Target, the toxin CcdB: MPYLLDVQSDLLYGLETRVVVPLRRRDRFPAERLPDRLTPVFDIEGTACLMETPKLATVPLRLLKNPVVSLADSQTVITNALDFLFQGY

Starting design, a 92-residue minibinder: SRPGYAISAESLKENLMEIAERRIREPGDSPEELELARLARIFLRLLEEAEEAGDEEAESELIFSFAGALVSQEGVRAFKRFVARYERRKAQ

Here is the predicted structure of the unmutated complex.
């Protein structure tokens, strides 16, 4: 697991924790397991990584330093995955 | 409102190791602090074992559950449950 995706809104600054989701290498999954709306795939620094949305976790804010890349261009895909997790649509 | 940022899991692991090492060196005196120091010793040992075995799933579970133990009692309980499972697998 090379990365974590910070999915918590910046509007919630001041909290001591952040909600994160693991970004695992796509090649650690069977080739026939296709990405879907719940578990989309992103390219992070040249590595295809799957967002394991159901495995979200809370970590202390002070442990999250030096973000390596912004996924702002994928905000809709990230939001759709979270919406699907919590609402089912 | 805001985009997701990707953070290196290696950076998180390094920060957790530093916290664990400090807890071992300076454990404090309260029951909660002594328990955290005990858990920190276990975390570092199992993390090394998981890395040597190439067990990426165990490594990820260790990282997330120990990070959670720093924020809540549910996190502490989750870490202890993982440790118990991991130790049973090793004994077999």
């Amino acid at each position: 697991m090379p990365y974590l995706l910070d999915v918590q809104s910046d509007l919630l600054y001041g909290l001591e924790t952040r909600v994160v989701v693991p970004l695992r290498r796509r090649d650690r999954f069977p080739a026939e397991r296709l990405p879907d709306r719940l578990t989309p795939v992103f390219d992070i620094e040249g590595t295809a990584c799957l967002m394991e949305t159901p495995k979200l976790a809370t970590v202390p804010l002070r442990l999250l330093k030096n973000p390596v890349v912004s996924l702002a261009d994928s905000q809709t895909v990230i939001t759709n995955a979270l919406d699907f997790l919590f609402q089912g649509y | 409102s805001r985009p997701g940022y990707a953070i290196s899991a290696e950076s998180l692991k390094e920060n957790l190791m530093e916290i664990a090492e400090r807890r071992i060196r300076e454990p404090g005196d309260s029951p909660e602090e002594l328990e955290l120091a005990r858990l920190a010793r276990i975390f570092l040992r199992l993390l090394e074992e998981a890395e040597e075995a190439g067990d990426e799933e165990a490594e990820s579970e260790l990282i997330f559950s120990f990070a959670g133990a720093l924020v809540s009692q549910e996190g502490v309980r989750a870490f202890k449950r993982f440790v118990a499972r991991y130790e049973r697998r090793k004994a077999q």

The site combined exposed strand edges with a largely hydrophobic surface. The binder's first strand made backbone hydrogen bonds to target Leu4 and Asp6 on one side, and to target Val68, Val69 and Leu71 on the other. Its first helix lay against the target's N-terminus and Leu63, while its third helix covered target Pro22, Ala57, Val59 and Pro60 and reached target Arg28. All structures and shifts in binding described here came from computation, not measurement.

Each mutant was compared with the reference, meaning the best design up to that point.

## Mutant 1: A6V and F64L

In the binder's strand, Ala6 touched target Ile44; in its third helix, Phe64 lay against target Met1, Leu4, Pro22 and Ala57. Together the changes were predicted to strengthen binding, and both entered the reference.

Val6 kept its backbone bonds and added contacts with target Tyr3, Leu23, Val68, Val69 and Leu71, whereas binder Leu64 retained only target Met1. Better filling of the hydrophobic pocket by valine was a plausible cause, though neither change was tested alone.

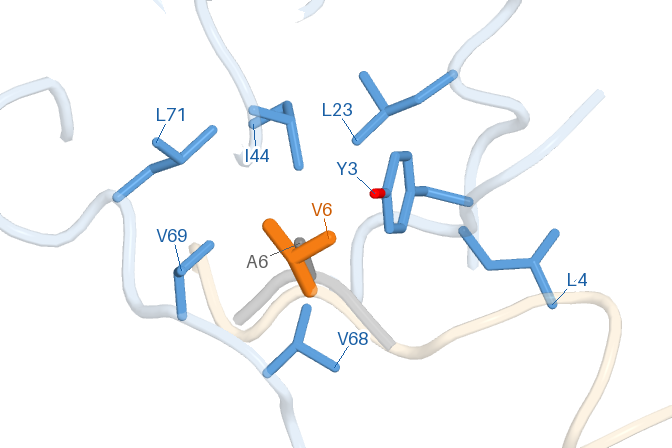
A6V, with the old side chain gray, the new one orange, and target residues including Tyr3, Leu23, Ile44 and Leu71 blue. Each close-up shows one of several predicted models, with close polar atoms joined by dashes; only those that persist from model to model count as bonds in the text.

## Mutant 2: Y5R and S72N

Binder Tyr5, in the strand, rested on target Pro67 and Ser70, while binder Ser72, in a loop, had no lasting partner. Predicted binding stayed about level, so the reference stood.

Arg5 lost target Ser70 and formed a salt bridge with target Asp10, but nearby target Arg18 may have offset that attraction. Asn72 remained off the interface.

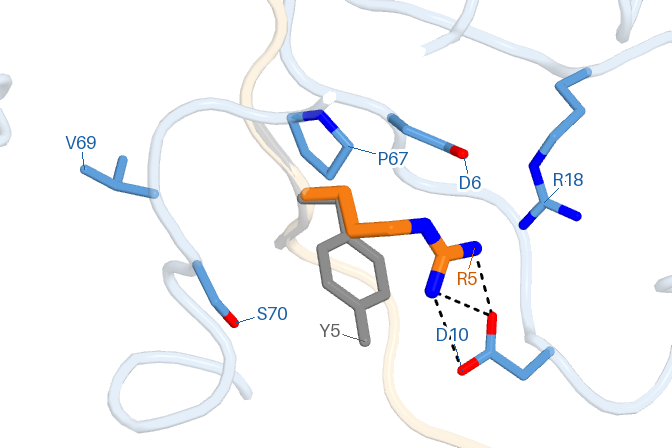
Y5R beside target Asp10, Arg18, Pro67 and Ser70.

## Mutant 3: S1F and L64W

The binder's terminal Ser1 grazed target Ser9, Leu11 and Gln75, and binder Leu64 touched target Met1. This pair was predicted to weaken binding and was dropped.

Phe1 settled against target Ser9, Gln75 and Thr79, and Trp64 reached target Leu4. However, binder Glu56 lost its salt bridge to target Arg28, and binder Ala67 left target Val59. The bulky indole may have displaced the third helix.

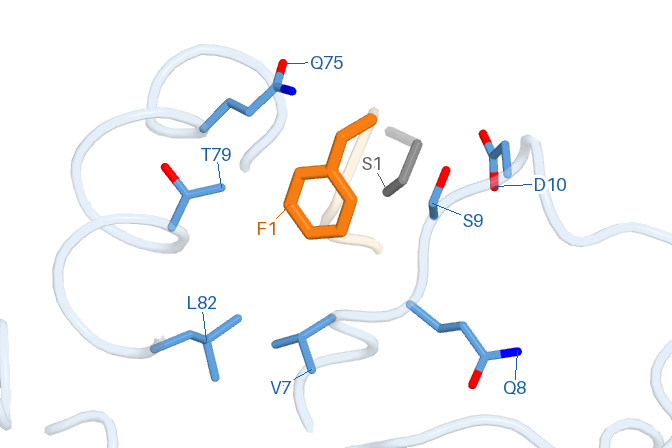
S1F near target Ser9, Gln75 and Thr79.

## Mutant 4: G4Y and L64Y

Binder Gly4, in the strand, made backbone bonds to target Asp6 and Leu71; binder Leu64 met target Met1. Modelled binding was essentially unchanged, and neither change was kept.

Tyr4 lay against target Val7, Leu71, Ala72, Gln75 and Ile78 but lost the Asp6 bond. Tyr64 recovered the original phenylalanine's contacts and hydrogen-bonded to the backbone of target Lys55. Losses elsewhere, including binder Ala67 against target Val59, may have cancelled these additions.

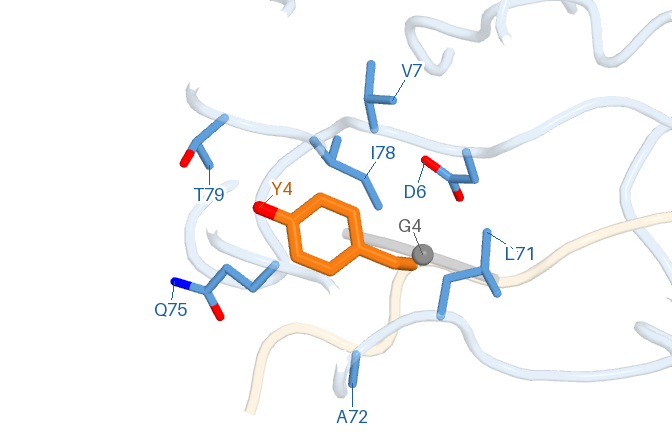
G4Y among target Val7, Leu71, Gln75 and Ile78.

## Mutant 5: P3W and V6R

Pro3, in the binder's opening loop, touched target Val7 and Gln75, and binder Val6 occupied the pocket around target Ile44. The prediction was weaker binding, leaving the reference in place.

Trp3 added target Ser9 and Leu82, but Arg6 lost both the pocket contacts and the backbone bonds to target Val68 and Val69. A charged group is costly to bury among hydrocarbons, which made arginine the likelier cause.

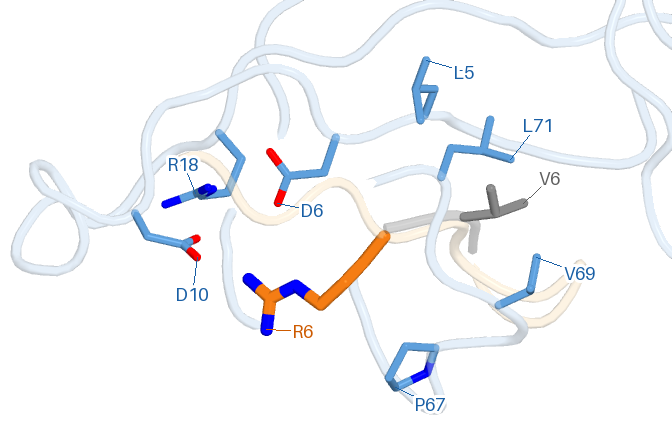
V6R with target Leu5, Asp6, Pro67 and Val69.

## Mutant 6: I7Y

Binder Ile7, in the strand, bonded to the backbone of target Leu4 and touched target Leu64. This single change was predicted to strengthen binding and was carried forward.

Tyr7 preserved those interactions and extended along target Lys65, Asn66 and Pro67. Its broad ring probably covered this loop better than isoleucine had.

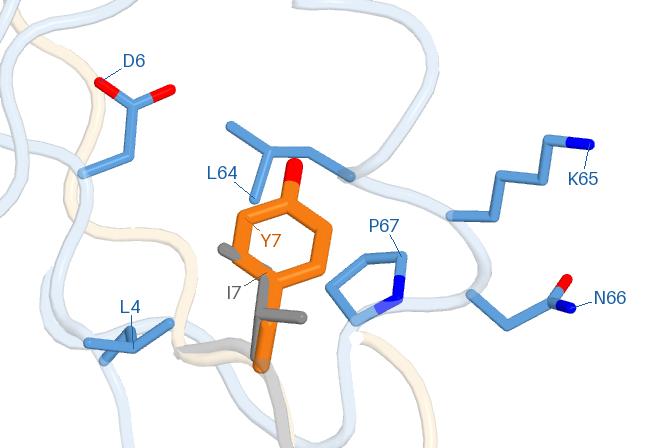
I7Y alongside target Leu64, Lys65, Asn66 and Pro67.

## Mutant 7: G4Y and Y7V

Binder Gly4 bonded to the backbone of target Leu71, and binder Tyr7 spanned target Leu64 through Pro67. Replacing both made little difference to computed binding, and the reference was retained.

Tyr4 again covered the patch around target Ile78, while Val7 gave up target Lys65 and Asn66. A gain at one position may have balanced a loss at the other.

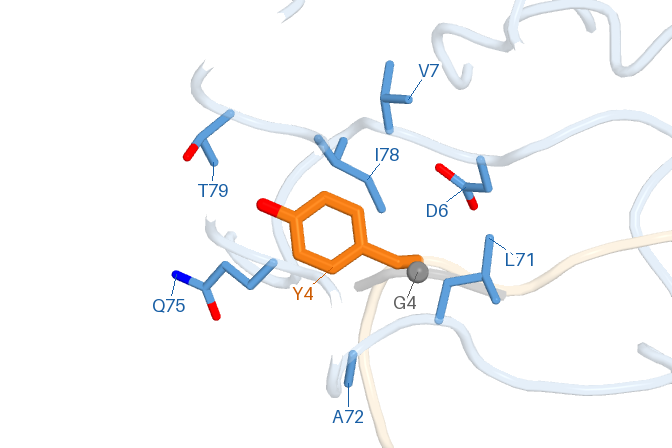
G4Y facing target Val7, Ala72, Gln75 and Ile78.

## Mutant 8: Y5R and L12F

Binder Tyr5 sat on target Pro67 and Ser70; binder Leu12, in the first helix, contacted target Leu4 and Leu63. Binding was predicted to strengthen, and this mutant became the reference.

Arg5 again paired with target Asp10, and Phe12 additionally reached target Val59 and Leu64. Since Y5R had brought no evident benefit in mutant 2, fuller hydrophobic packing by phenylalanine seemed the better explanation, although L12F was not isolated.

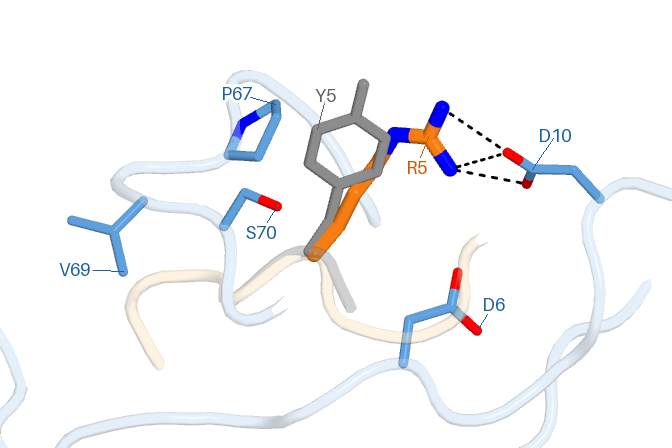
Y5R with target Asp6, Asp10, Pro67 and Ser70.

## Mutant 9: E56R and A67E

On the binder's third helix, Glu56 formed a salt bridge with target Arg28, and Ala67 touched target Val59. These changes were predicted to weaken binding greatly and were discarded.

Arg56 found no stable partner. Glu67 pressed against target Val59 and Pro60, while binder Leu70 and Val71 lost target Pro60 and Thr17, respectively. Both the broken charge pair and a carboxylate on a nonpolar surface could have contributed.

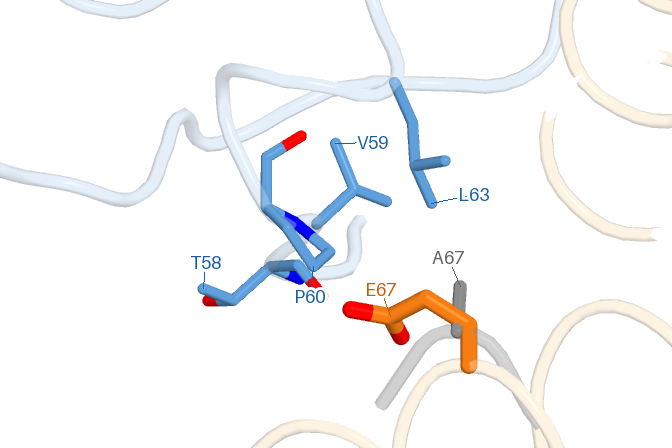
A67E next to target Thr58, Val59, Pro60 and Leu63.

## Mutant 10: R5H

Binder Arg5 paired with target Asp10, lay near target Arg18 and touched target Pro67. Histidine was predicted to bind about equally well, so arginine stayed.

His5 kept target Pro67 and the backbone bond to target Asp6, shedding the attraction and repulsion together. The salt bridge therefore appeared to offer little net benefit.

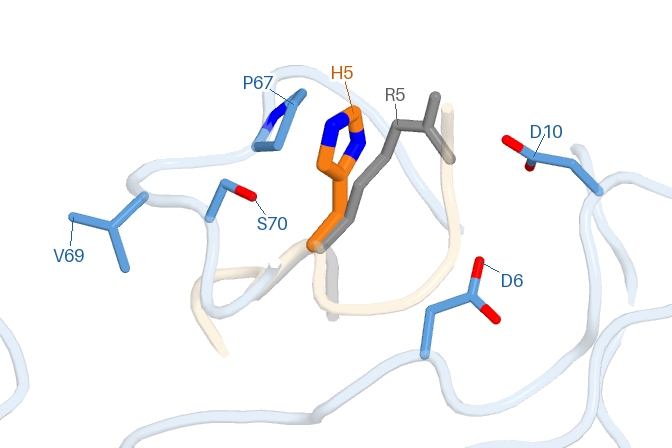
R5H near target Asp6, Asp10 and Pro67.

## Mutant 11: Y7W

Binder Tyr7 lay along the target loop from Leu64 to Pro67. With tryptophan there, predicted binding held steady, and the change was not adopted.

Trp7 covered the same residues. Binder Ser8 and Ser11 gained hydrogen bonds to target Asn66, while binder Val6 lost its packing against target Val68. Either aromatic ring seemed sufficient for this loop.

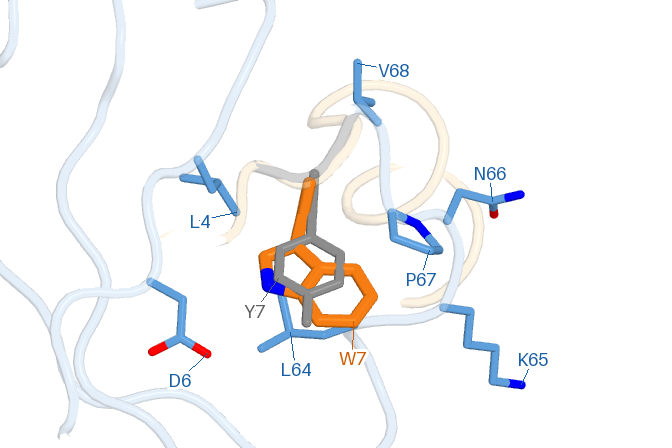
Y7W against target Leu64, Lys65, Asn66 and Pro67.

## Mutant 12: P3Q and A67Y

Binder Pro3 contacted target Val7 and Gln75, and binder Ala67 faced target Val59. A large weakening of binding was predicted, and both changes were set aside.

Gln3 shifted to target Gln8, Ser9 and Asp10, and binder Arg5 lost its salt bridge. Tyr67 touched target Thr58, Val59 and Pro60. The ring may have been too large for this close approach of the helix, but the rearranged opening loop could also have been responsible.

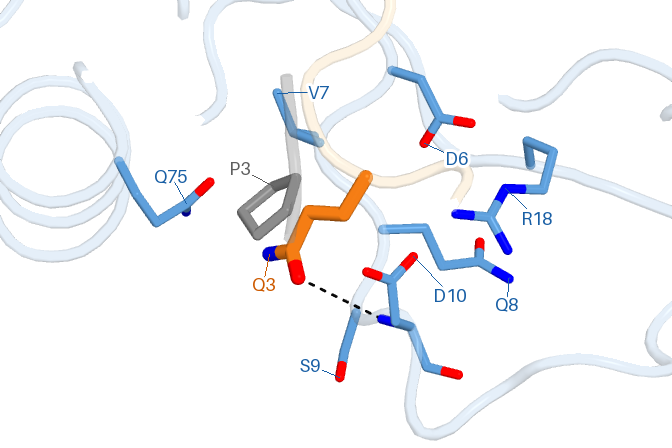
P3Q beside target Val7, Gln8, Ser9 and Asp10.

## Mutant 13: G4Q and V6W

Binder Gly4 made backbone bonds to target Asp6 and Leu71, and binder Val6 filled the pocket lined by target Tyr3, Leu23 and Ile44. The combination was predicted to weaken binding and went no further.

Gln4 reached target Ser70 and Ile78 but lost the Asp6 bond. Trp6 traded packing on target Tyr3 and Val68 for Leu5, Phe42 and Ile78. An overfilled pocket or poorer strand pairing might have explained the result.

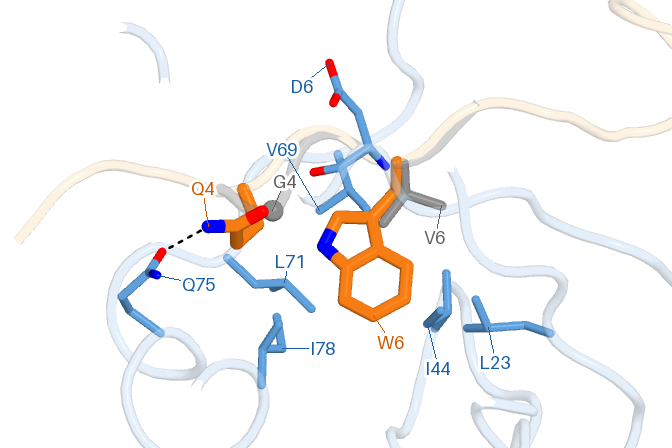
V6W and G4Q among target Leu23, Ile44, Leu71 and Ile78.

## Mutant 14: E56D

Binder Glu56 held the salt bridge to target Arg28. Shortening it had no clear effect on modelled binding, and glutamate remained in the reference.

Asp56 made the same bridge, suggesting that side-chain length mattered little while the negative charge was present.

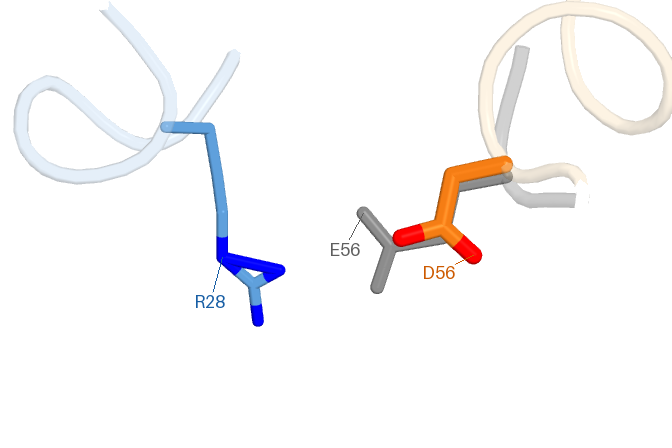
E56D with target Arg28.

## Mutant 15: V6F and A9M

Binder Val6 sat in the pocket around target Ile44, and binder Ala9, in the first helix, touched target Met1, Pro2 and Tyr3. Binding was predicted neither to strengthen nor to weaken appreciably, so the reference stood.

Phe6 stayed in the pocket, exchanging packing on target Tyr3 and Val68 for Leu5. Met9 contacted target Pro2 and Leu4, and binder Gly4 lost its bond to target Leu71. The pocket apparently tolerated a phenyl ring, at least alongside A9M.

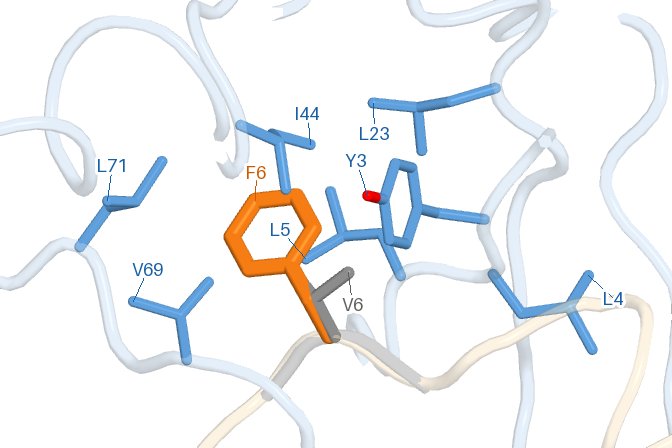
V6F surrounded by target Leu5, Leu23, Ile44 and Leu71.

## Mutant 16: I19A and V71T

Ile19, in the binder's first helix, touched target Leu63; Val71, in its third, met target Thr17, Val59 and Pro60. The two changes were predicted to strengthen binding, and both were kept.

Ala19 only brushed target Arg62 and Leu63, while Thr71 added target Thr58. Binder Asn15 came to rest on target Leu63, and binder Glu57 gained a salt bridge with target Arg24. The helices may have settled differently, but the contacts did not show which change mattered.

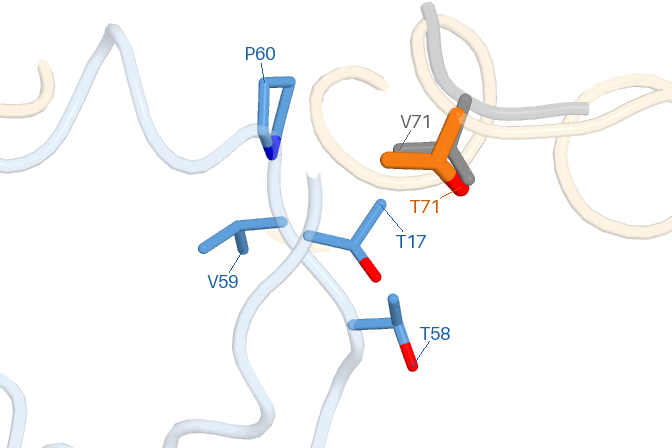
V71T beside target Thr17, Thr58, Val59 and Pro60.

## The final design

Mutant 16 was the best overall, with far stronger predicted binding than the start. It carried Y5R, A6V, I7Y, L12F, I19A, F64L and V71T.

Final sequence: SRPGRVYSAESFKENLMEAAERRIREPGDSPEELELARLARIFLRLLEEAEEAGDEEAESELILSFAGALTSQEGVRAFKRFVARYERRKAQ

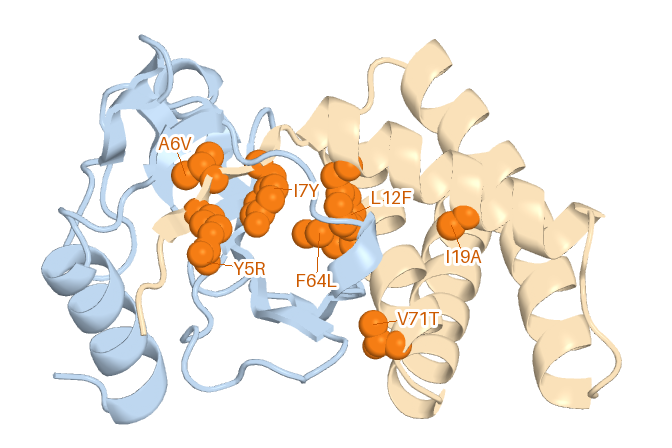
The final complex, with the target pale blue, the binder pale orange, and side chains that differ from the start as orange spheres.

## What CcdB wanted from a binder

The predictions favored a backbone-paired strand at binder positions 4 to 7, supported by helices covering the hydrophobic surface around target Val59 and Leu63. Binder position 6 suited a moderately sized hydrophobic residue such as valine, position 7 a tyrosine or tryptophan along the target loop, and position 12 probably phenylalanine. Position 5 accepted tyrosine, arginine or histidine.

On the binder's third helix, the favored designs had an acidic residue at 56 facing target Arg28, leucine at 64 and a small alanine at 67. Threonine at 71 was favored together with alanine at 19 in the first helix.

Although the evidence came from paired changes, the predictions argued against arginine or tryptophan at binder position 6, tryptophan at 64, a positive charge at 56, and a bulky or charged residue at 67. Extra contacts from larger side chains at positions 1, 3 and 4 never came with stronger predicted binding.